Fitting two helices to a streptococcal pyruvyl transferase

How does a small protein grip a surface where greasy side chains lie among charged ones? This site, on a polysaccharide pyruvyl transferase family protein from Streptococcus, mixes aromatic and aliphatic residues with lysines and glutamines. A binder must cover nonpolar surface without stranding polar groups away from water.

The target sequence is: MTKYALFTYSTGNIGDDIQSLAARRFLPQVDYMVNRDYMNDFHPDTDEEIKLIMNGWYSHHPENFPPYIPQLTPLLLSMYIDEKSKESFSRPESRDFLTAYGPVGGRSYDAVQFMDDLSGGDSYFSGCLTLTLQPEPNIPKKDFILAIDLPNDVFLKLEENSDLPILRMGADVCHRYMKPSQRLKVAQYFLYLYQSARLVVTTRLHATLPCLRDSRS

The starting design, a 67-residue minibinder, is: DDDDDDDEEEEEEEDAEFFIQFFRHLVSKNGRSKKSLEIQLEVFREWMEKNMGDFLDDSLSELDELQ

This is the structural model for those sequences.
């Protein structure tokens, strides 16, 4: 029977795990957690096919791409590679993988253009998977502003222009000893917090995307 | 089967304790106006009750000291 895997992370930013929450919605179950940046450390205990949505930013350890897991059937979408990692991603091994398992979905126009060069023209714009997140029903709105990762000068101007209490937070909240399940729960808490806030203010796009899906905003 | 049940129960108790300590750490890093703390506690309690269930009542009493 087909098995399903979901990305987990060793990074500090909970935004990575929010992307995994978005991917999980499209899986019937999760049988395995696979570290995005260390995929070749994954040694499954089955010979059955393992499907994995490979949505991600592979710039932390681009030298570890591609995975060499015989059972793996990837869905290549919402990919992004920053400029500094493009040379590593251009290796023959990566090109062969992208060609074998295309079409390749990119997170942005720049990502699609780069992946198209690697895959021989078999790439498309898929957007960011977090845009598929739906608000949880029946979360009460509370009268506060959530400020995520704001520079101090921006925060001070927000304080001057608001009568509401401001909860100031950072998104770099994960540590190396967190289990994958704990990371997903922290991500769920952040989504709950975003939906509870009257307003979310941030310089990071991923923190605002769940709020943009709220039909009442 | 018995091992699965024991492992699952211990993991849930560890997770509840983990999230209490995670929240205490989060609060220590954030701004500490009394009002923002009250809101943060209220939201965290709501989330924990929905997601951690019956294992929480004693653990959540540890948060009352922050108010």
């Amino acid at each position: 029977m087909t098995k399903y895997a979901l990305f987990t992370y060793s990074t500090g930013n909970i935004g990575d795990d929010i992307q995994s929450l978005a991917a999980r919605r499209f899986l019937p179950q999760v049988d395995y957690m696979v570290n995005r940046d260390y995929m070749n450390d994954f040694h499954p205990d089955t010979d059955e096919e393992i499907k994995l949505i490979m949505n991600g930013w592979y710039s932390h350890h681009p030298e570890n791409f591609p995975p060499y897991i015989p059972q793996l059937t990837p869905l290549l979408l919402s990919m992004y590679i920053d400029e500094k990692s493009k040379e590593s991603f251009s290796r023959p091994e990566s090109r062969d993988f992208l060609t074998a398992y295309g079409p390749v979905g990119g997170r942005s126009y720049d990502a699609v253009q780069f992946m198209d060069d690697l895959s021989g023209g078999d790439s498309y714009f898929s957007g960011c998977l977090t845009l598929t997140l739906q608000p949880e029903p029946n979360i009460p709105k509370k009268d506060f502003i959530l400020a995520i990762d704001l520079p101090n000068d921006v925060f001070l101007k927000l304080e001057e222009n608001s009568d509401l209490p401001i909860l100031r937070m950072g998104a770099d909240v994960c540590h190396r000893y967190m289990k994958p399940s704990q990371r997903l729960k922290v991500a769920q808490y952040f989504l709950y917090l975003y939906q509870s806030a009257r307003l979310v203010v941030t310089t990071r796009l991923h923190a605002t995307l769940p709020c943009l899906r709220d039909s009442r905003s | 089967d018995d091992d699965d049940d024991d492992d699952e129960e211990e993991e849930e108790e560890e997770d509840a304790e983990f999230f209490i300590q995670f929240f205490r750490h989060l609060v220590s890093k954030n701004g500490r106006s009394k009002k923002s703390l009250e809101i943060q506690l209220e939201v965290f309690r709501e989330w924990m009750e929905k997601n951690m269930g019956d294992f929480l009542d004693d653990s959540l009493s540890e948060l009352d000291e922050l108010q």

All structures and changes in binding here are computed, and none has been checked by experiment.

Residues numbered above 100 belong to the target, and the rest to the binder. The binder's first helix lies against target Met178, Gln182 and Val186, while its second runs from Pro165 past Lys142 to Tyr189 and Tyr192. Each variant is built on the best design so far, called the reference, and compared with it.

Does Met52→Tyr make this a better binder? Yes, it is predicted to. Methionine at this second-helix position has no lasting contact with the target, whereas tyrosine grazes Lys185. So light a touch hardly explains the gain. The edit is carried forward into the reference.

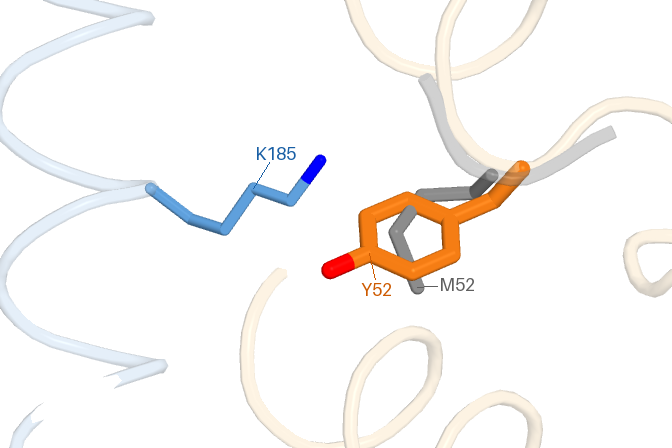
Met52→Tyr near target Lys185, with the old side chain gray, the new one orange and target residues blue. Throughout, dashed lines are the polar contacts of just the one model drawn; the text follows the consensus of the predictions, so the two can differ.

What is the likely effect of Val43→Ala? Likely a loss in binding. Valine, in the second helix, nestles among target Lys142, Tyr192, Leu193 and Ser196. Alanine only brushes Tyr189, Tyr192 and Leu193, and the binder's Phe22, Glu42 and Glu46 also lose packing. In this reference, a lone methyl group seems to leave the hollow underfilled.

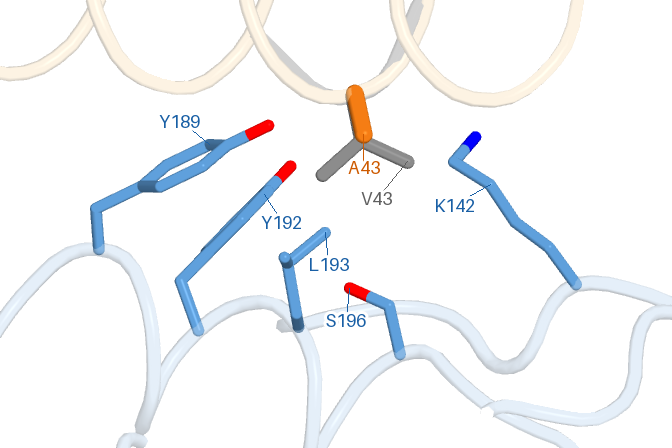
Val43→Ala with target Lys142, Tyr189, Tyr192, Leu193 and Ser196.

Is Leu26→Phe a good or a bad idea for binding? Neither, really, as predicted binding holds steady. Leucine in the first helix rests on target Met169. The ring keeps that contact and reaches Val173 and Phe190, which the binder's Phe22 now meets too. Added contacts need not bring an advantage, and the reference keeps leucine.

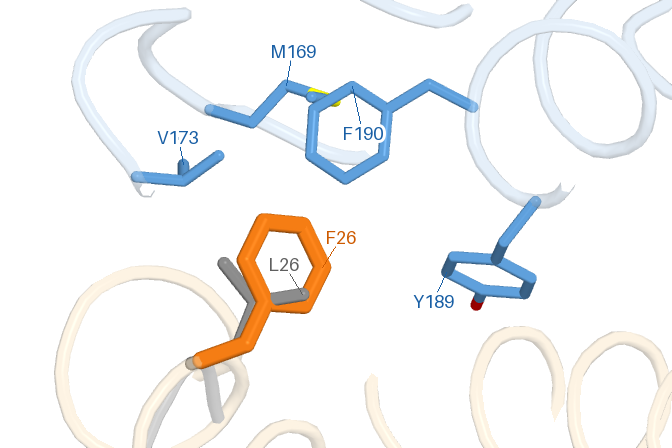
Leu26→Phe with target Met169, Val173, Tyr189 and Phe190.

Should Trp47→Phe with Asn51→Gly be considered a downgrade from the reference? Yes, a predicted downgrade. Both lie in the second helix. Phenylalanine keeps tryptophan's contacts with target Gln188, Tyr189 and Tyr192 but misses Lys185, and glycine gives up asparagine's hydrogen bond to that lysine. The binder shifts, bringing Tyr52 against Glu136 and Tyr192 while breaking the salt bridge from Lys50 to Glu136. Glycine may also loosen the helix, but the two edits cannot be judged separately.

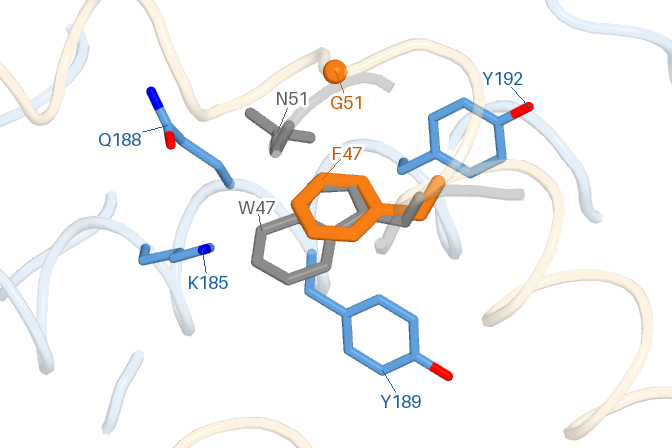
Trp47→Phe and Asn51→Gly with target Lys185, Gln188, Tyr189 and Tyr192.

Could Phe22→Met with Glu42→Phe boost affinity for the target? No, the pair likely reduces it sharply. Phe22, in the first helix, presses against target Val173, Met178 and Val186, while methionine finds no stable partner. In the second helix, Phe42 still lies along Lys142 but cannot form glutamate's salt bridge. Uncovering the nonpolar patch is a plausible cause, though this variant does not isolate it.

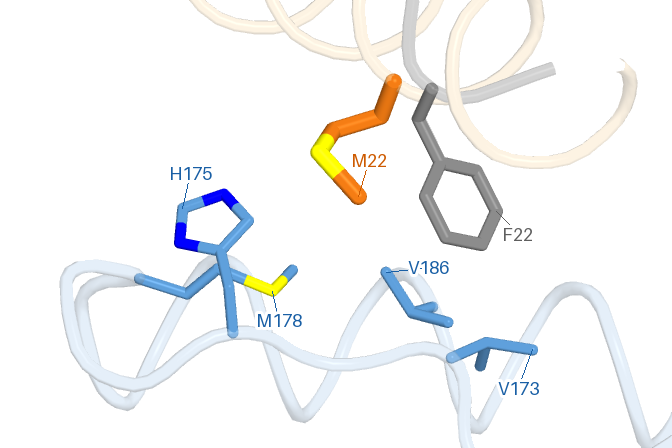
Phe22→Met with target Val173, His175, Met178 and Val186.

Does Val43→Gln improve the binder? No, it is predicted to be far worse. Glutamine keeps most of valine's neighbours, adds Phe144 and hydrogen-bonds to Ser196, but the binder's Glu42 and Glu46 lose packing against Lys142 and Tyr192. A longer, polar side chain probably crowds this largely nonpolar hollow, and the hydrogen bond may not repay the cost of stripping water from its amide.

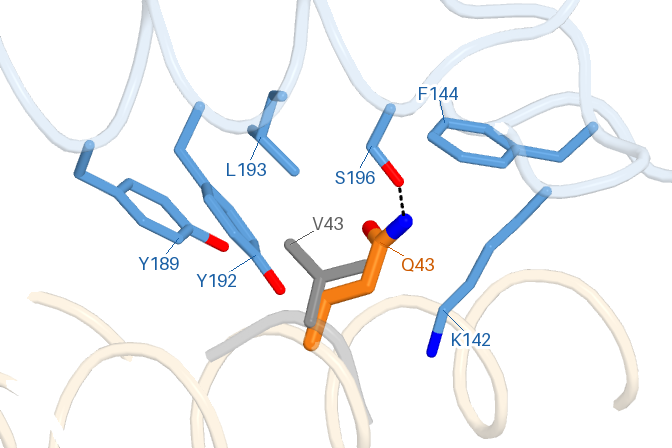
Val43→Gln with target Lys142, Phe144, Tyr189, Tyr192, Leu193 and Ser196.

What is Asn30→Gln likely to do? Likely nothing much to binding. From the loop between the helices, asparagine skims target Arg168 and Met169, and glutamine extends that faint contact to Leu167. Either amide probably stays mostly in water, so the reference is unchanged.

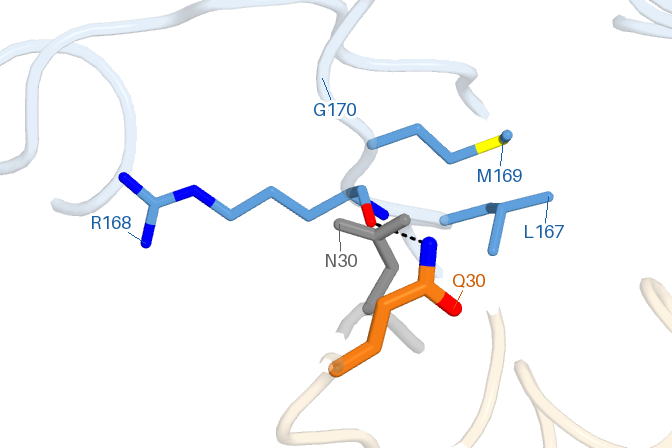
Asn30→Gln with target Leu167, Arg168, Met169 and Gly170.

Is Ile39→Gln good or bad for binding? Bad, with a drop in predicted affinity. Isoleucine, in the second helix, spans target Phe144 and Pro165. Glutamine holds only Phe144, and although the binder's Val43 now reaches that ring too, it does not make up the difference. These nonpolar rings apparently prefer a branched hydrocarbon to an amide.

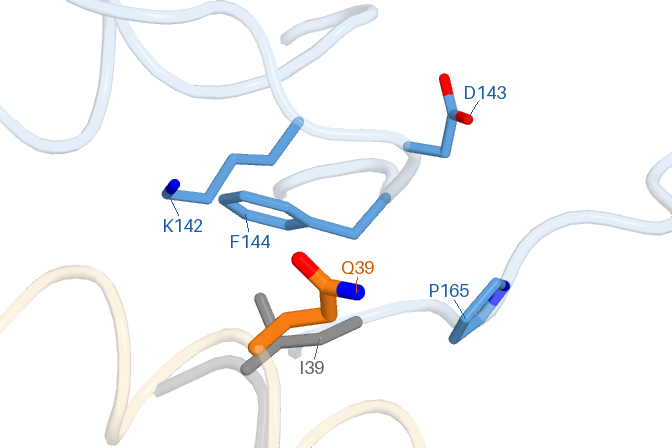
Ile39→Gln with target Lys142, Asp143, Phe144 and Pro165.

Is Glu42→Tyr a step down from the reference? No, it is computed to be essentially a lateral move, and it is not kept. Tyrosine lies along target Lys142 as glutamate does, but without the salt bridge. Elsewhere, Lys29 gains a hydrogen bond to the backbone of Asp172, Val43 meets Phe144, and Trp47 leaves Lys185. The salt bridge looks dispensable, which points suspicion toward Phe22→Met in the earlier pair.

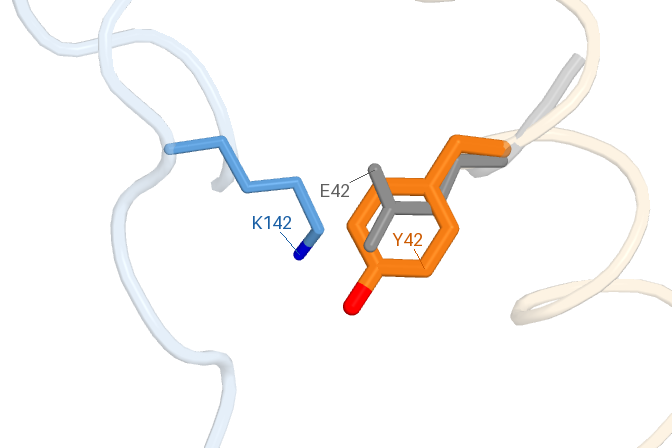
Glu42→Tyr with target Lys142.

Could Ile39→Glu with Glu46→Met strengthen binding? No, they likely weaken it greatly. Like glutamine, Glu39 keeps target Phe144 and loses Pro165, and it also sets a charge beside a nonpolar ring. Farther along the second helix, Met46 touches Pro140 and Tyr192 but forfeits glutamate's salt bridge to Lys142 and hydrogen bond to Tyr192. Either edit could contribute.

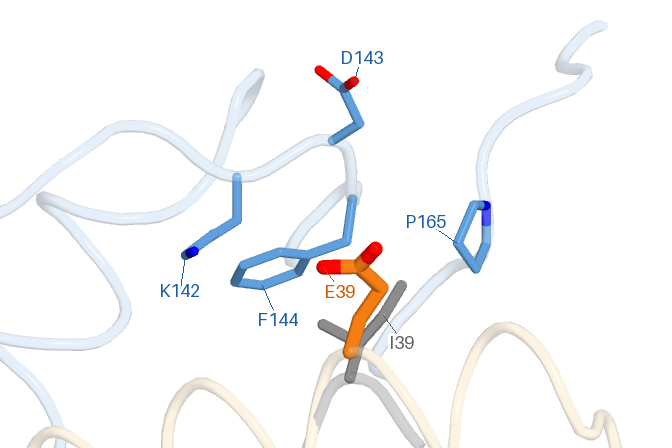
Ile39→Glu with target Lys142, Asp143, Phe144 and Pro165.

Do Glu42→Arg and Trp47→His make a better binder? No, a worse one by prediction. Arginine stays against target Lys142 but replaces a salt bridge with like charges side by side. Histidine retains Gln188, Tyr189 and Tyr192, loses Lys185, and offers a smaller, more polar ring. Repulsion, poorer burial or both may outweigh the contacts that Asp15 and Phe19 gain in the first helix.

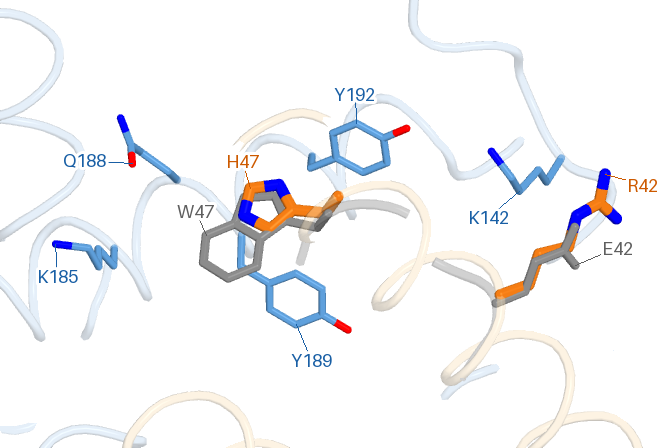
Trp47→His and Glu42→Arg with target Lys142, Lys185, Gln188, Tyr189 and Tyr192.

What should we expect from Phe18→Lys? Likely weaker binding. The first-helix ring covers target Met178 and Gln182, whereas lysine makes only glancing contact with Gln182. A flexible, charged chain is presumably a poor replacement for a flat, nonpolar face over methionine.

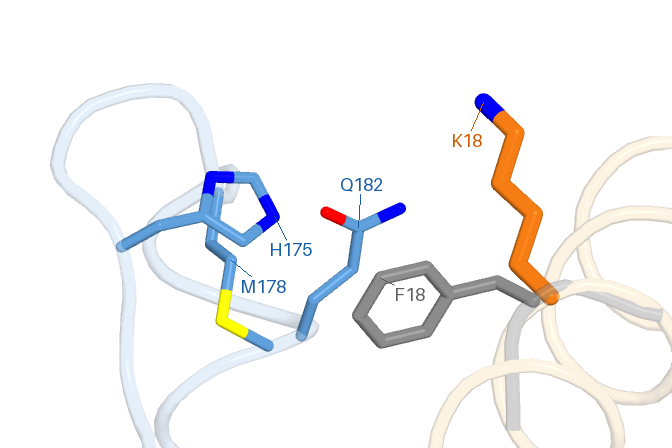
Phe18→Lys with target His175, Met178 and Gln182.

Is Phe23→Leu a good or a bad idea? A bad one, since modelled binding falls. Both side chains just reach target Tyr189 from the first helix, and the binder's Leu26 even gains contact with Val173. The contacts do not explain this loss, though the ring might help brace the binder's own fold.

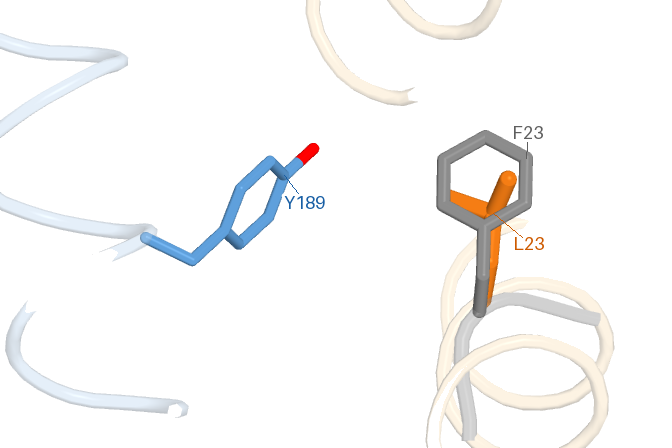
Phe23→Leu with target Tyr189.

Should Gln40→Phe count as a downgrade? No, the prediction is about level. Glutamine in the second helix leans on target Leu167, and phenylalanine adds Met169. The binder's Ser36 gains a hydrogen bond to the backbone of Ile166 and Ile39 reaches Leu167, while Val43 loses Ser196. The extra nonpolar surface brings no net benefit, so glutamine stays.

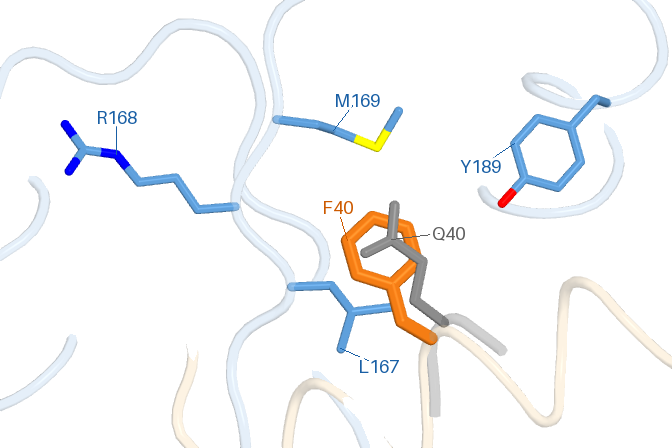
Gln40→Phe with target Leu167, Arg168, Met169 and Tyr189.

Could Phe19→Leu with Phe22→Trp raise affinity? Yes, they likely do. In the first helix, Leu19 keeps target Lys185 but releases Gln182 and Val186. Trp22 gives up Met178, keeps Val173 and Val186, and extends to Tyr189 and Phe190. It also hydrogen-bonds to the backbone of Val173, which phenylalanine's ring, lacking an NH, cannot do. Meanwhile Asp15 forms a salt bridge with Lys185 as Trp47 leaves it. Leucine may make room for the larger ring, but the credit belongs to the pair, and both edits enter the reference.

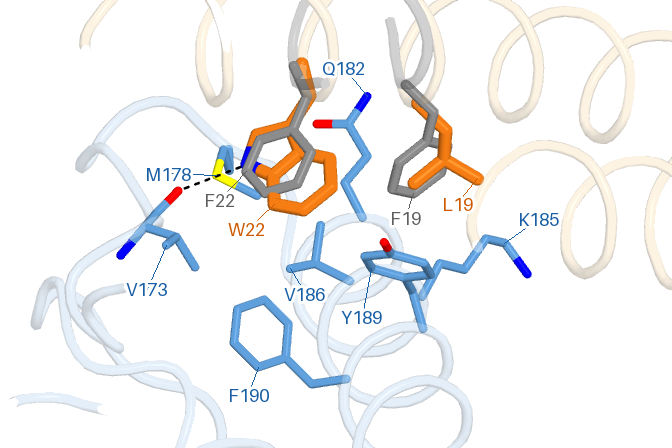
Phe22→Trp and Phe19→Leu with target Val173, Met178, Gln182, Lys185, Val186, Tyr189 and Phe190.

Do Val43→Ala and Trp47→Phe make this new reference a better binder? No, it is predicted to be no different, and neither edit is kept. Alanine again trades valine's snug fit for light contact with target Tyr189, Tyr192 and Leu193, while phenylalanine preserves tryptophan's contacts with Gln188, Tyr189 and Tyr192. New salt bridges join Glu12 to Lys185, and Glu14 and Asp15 to Lys179. These, or the remodelled first helix, may offset alanine's earlier cost, a reminder that an edit's effect depends on its surroundings.

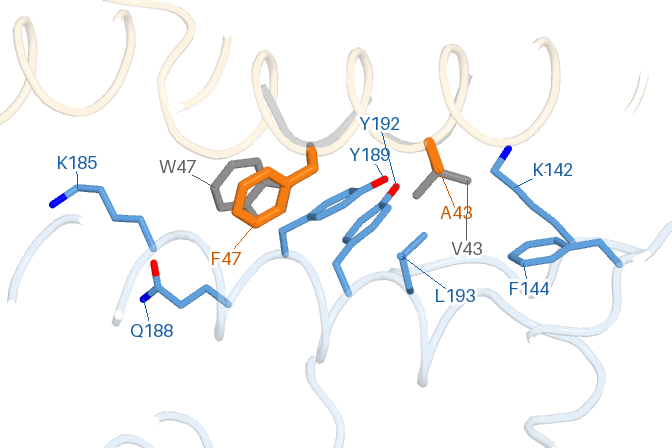
Trp47→Phe and Val43→Ala with target Lys142, Phe144, Lys185, Gln188, Tyr189, Tyr192 and Leu193.

The best design overall carries Phe19→Leu, Phe22→Trp and Met52→Tyr. It is predicted to bind better than the start, with a confidently modelled interface.

Its sequence is: DDDDDDDEEEEEEEDAEFLIQWFRHLVSKNGRSKKSLEIQLEVFREWMEKNYGDFLDDSLSELDELQ

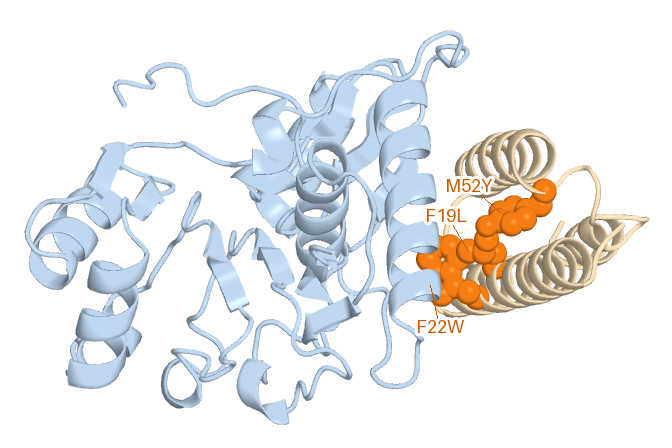
The final complex, with the target pale blue, the binder pale orange and the side chains that differ from the start as orange spheres.

On the first helix, the predictions favor aromatic rings: Phe18 over target Met178, Phe23 near Tyr189, and Trp22, paired with Leu19, against Val173, Val186, Tyr189 and Phe190. On the second, they favor Ile39 across Phe144 and Pro165, a small nonpolar residue at 43, with valine the safer choice, and tryptophan or possibly phenylalanine at 47 against Tyr189 and Tyr192. Tyr52 is favored for unclear reasons, and Glu46 is worth keeping for its bonds to Lys142 and Tyr192, though it is never edited alone.

Positions 26, 30, 40 and 42 each tolerate a substitution without predicted gain. The predictions argue against polar or charged side chains at 18, 39 and 43 and, less certainly because they come in pairs, against Met22, Arg42, His47 and Gly51.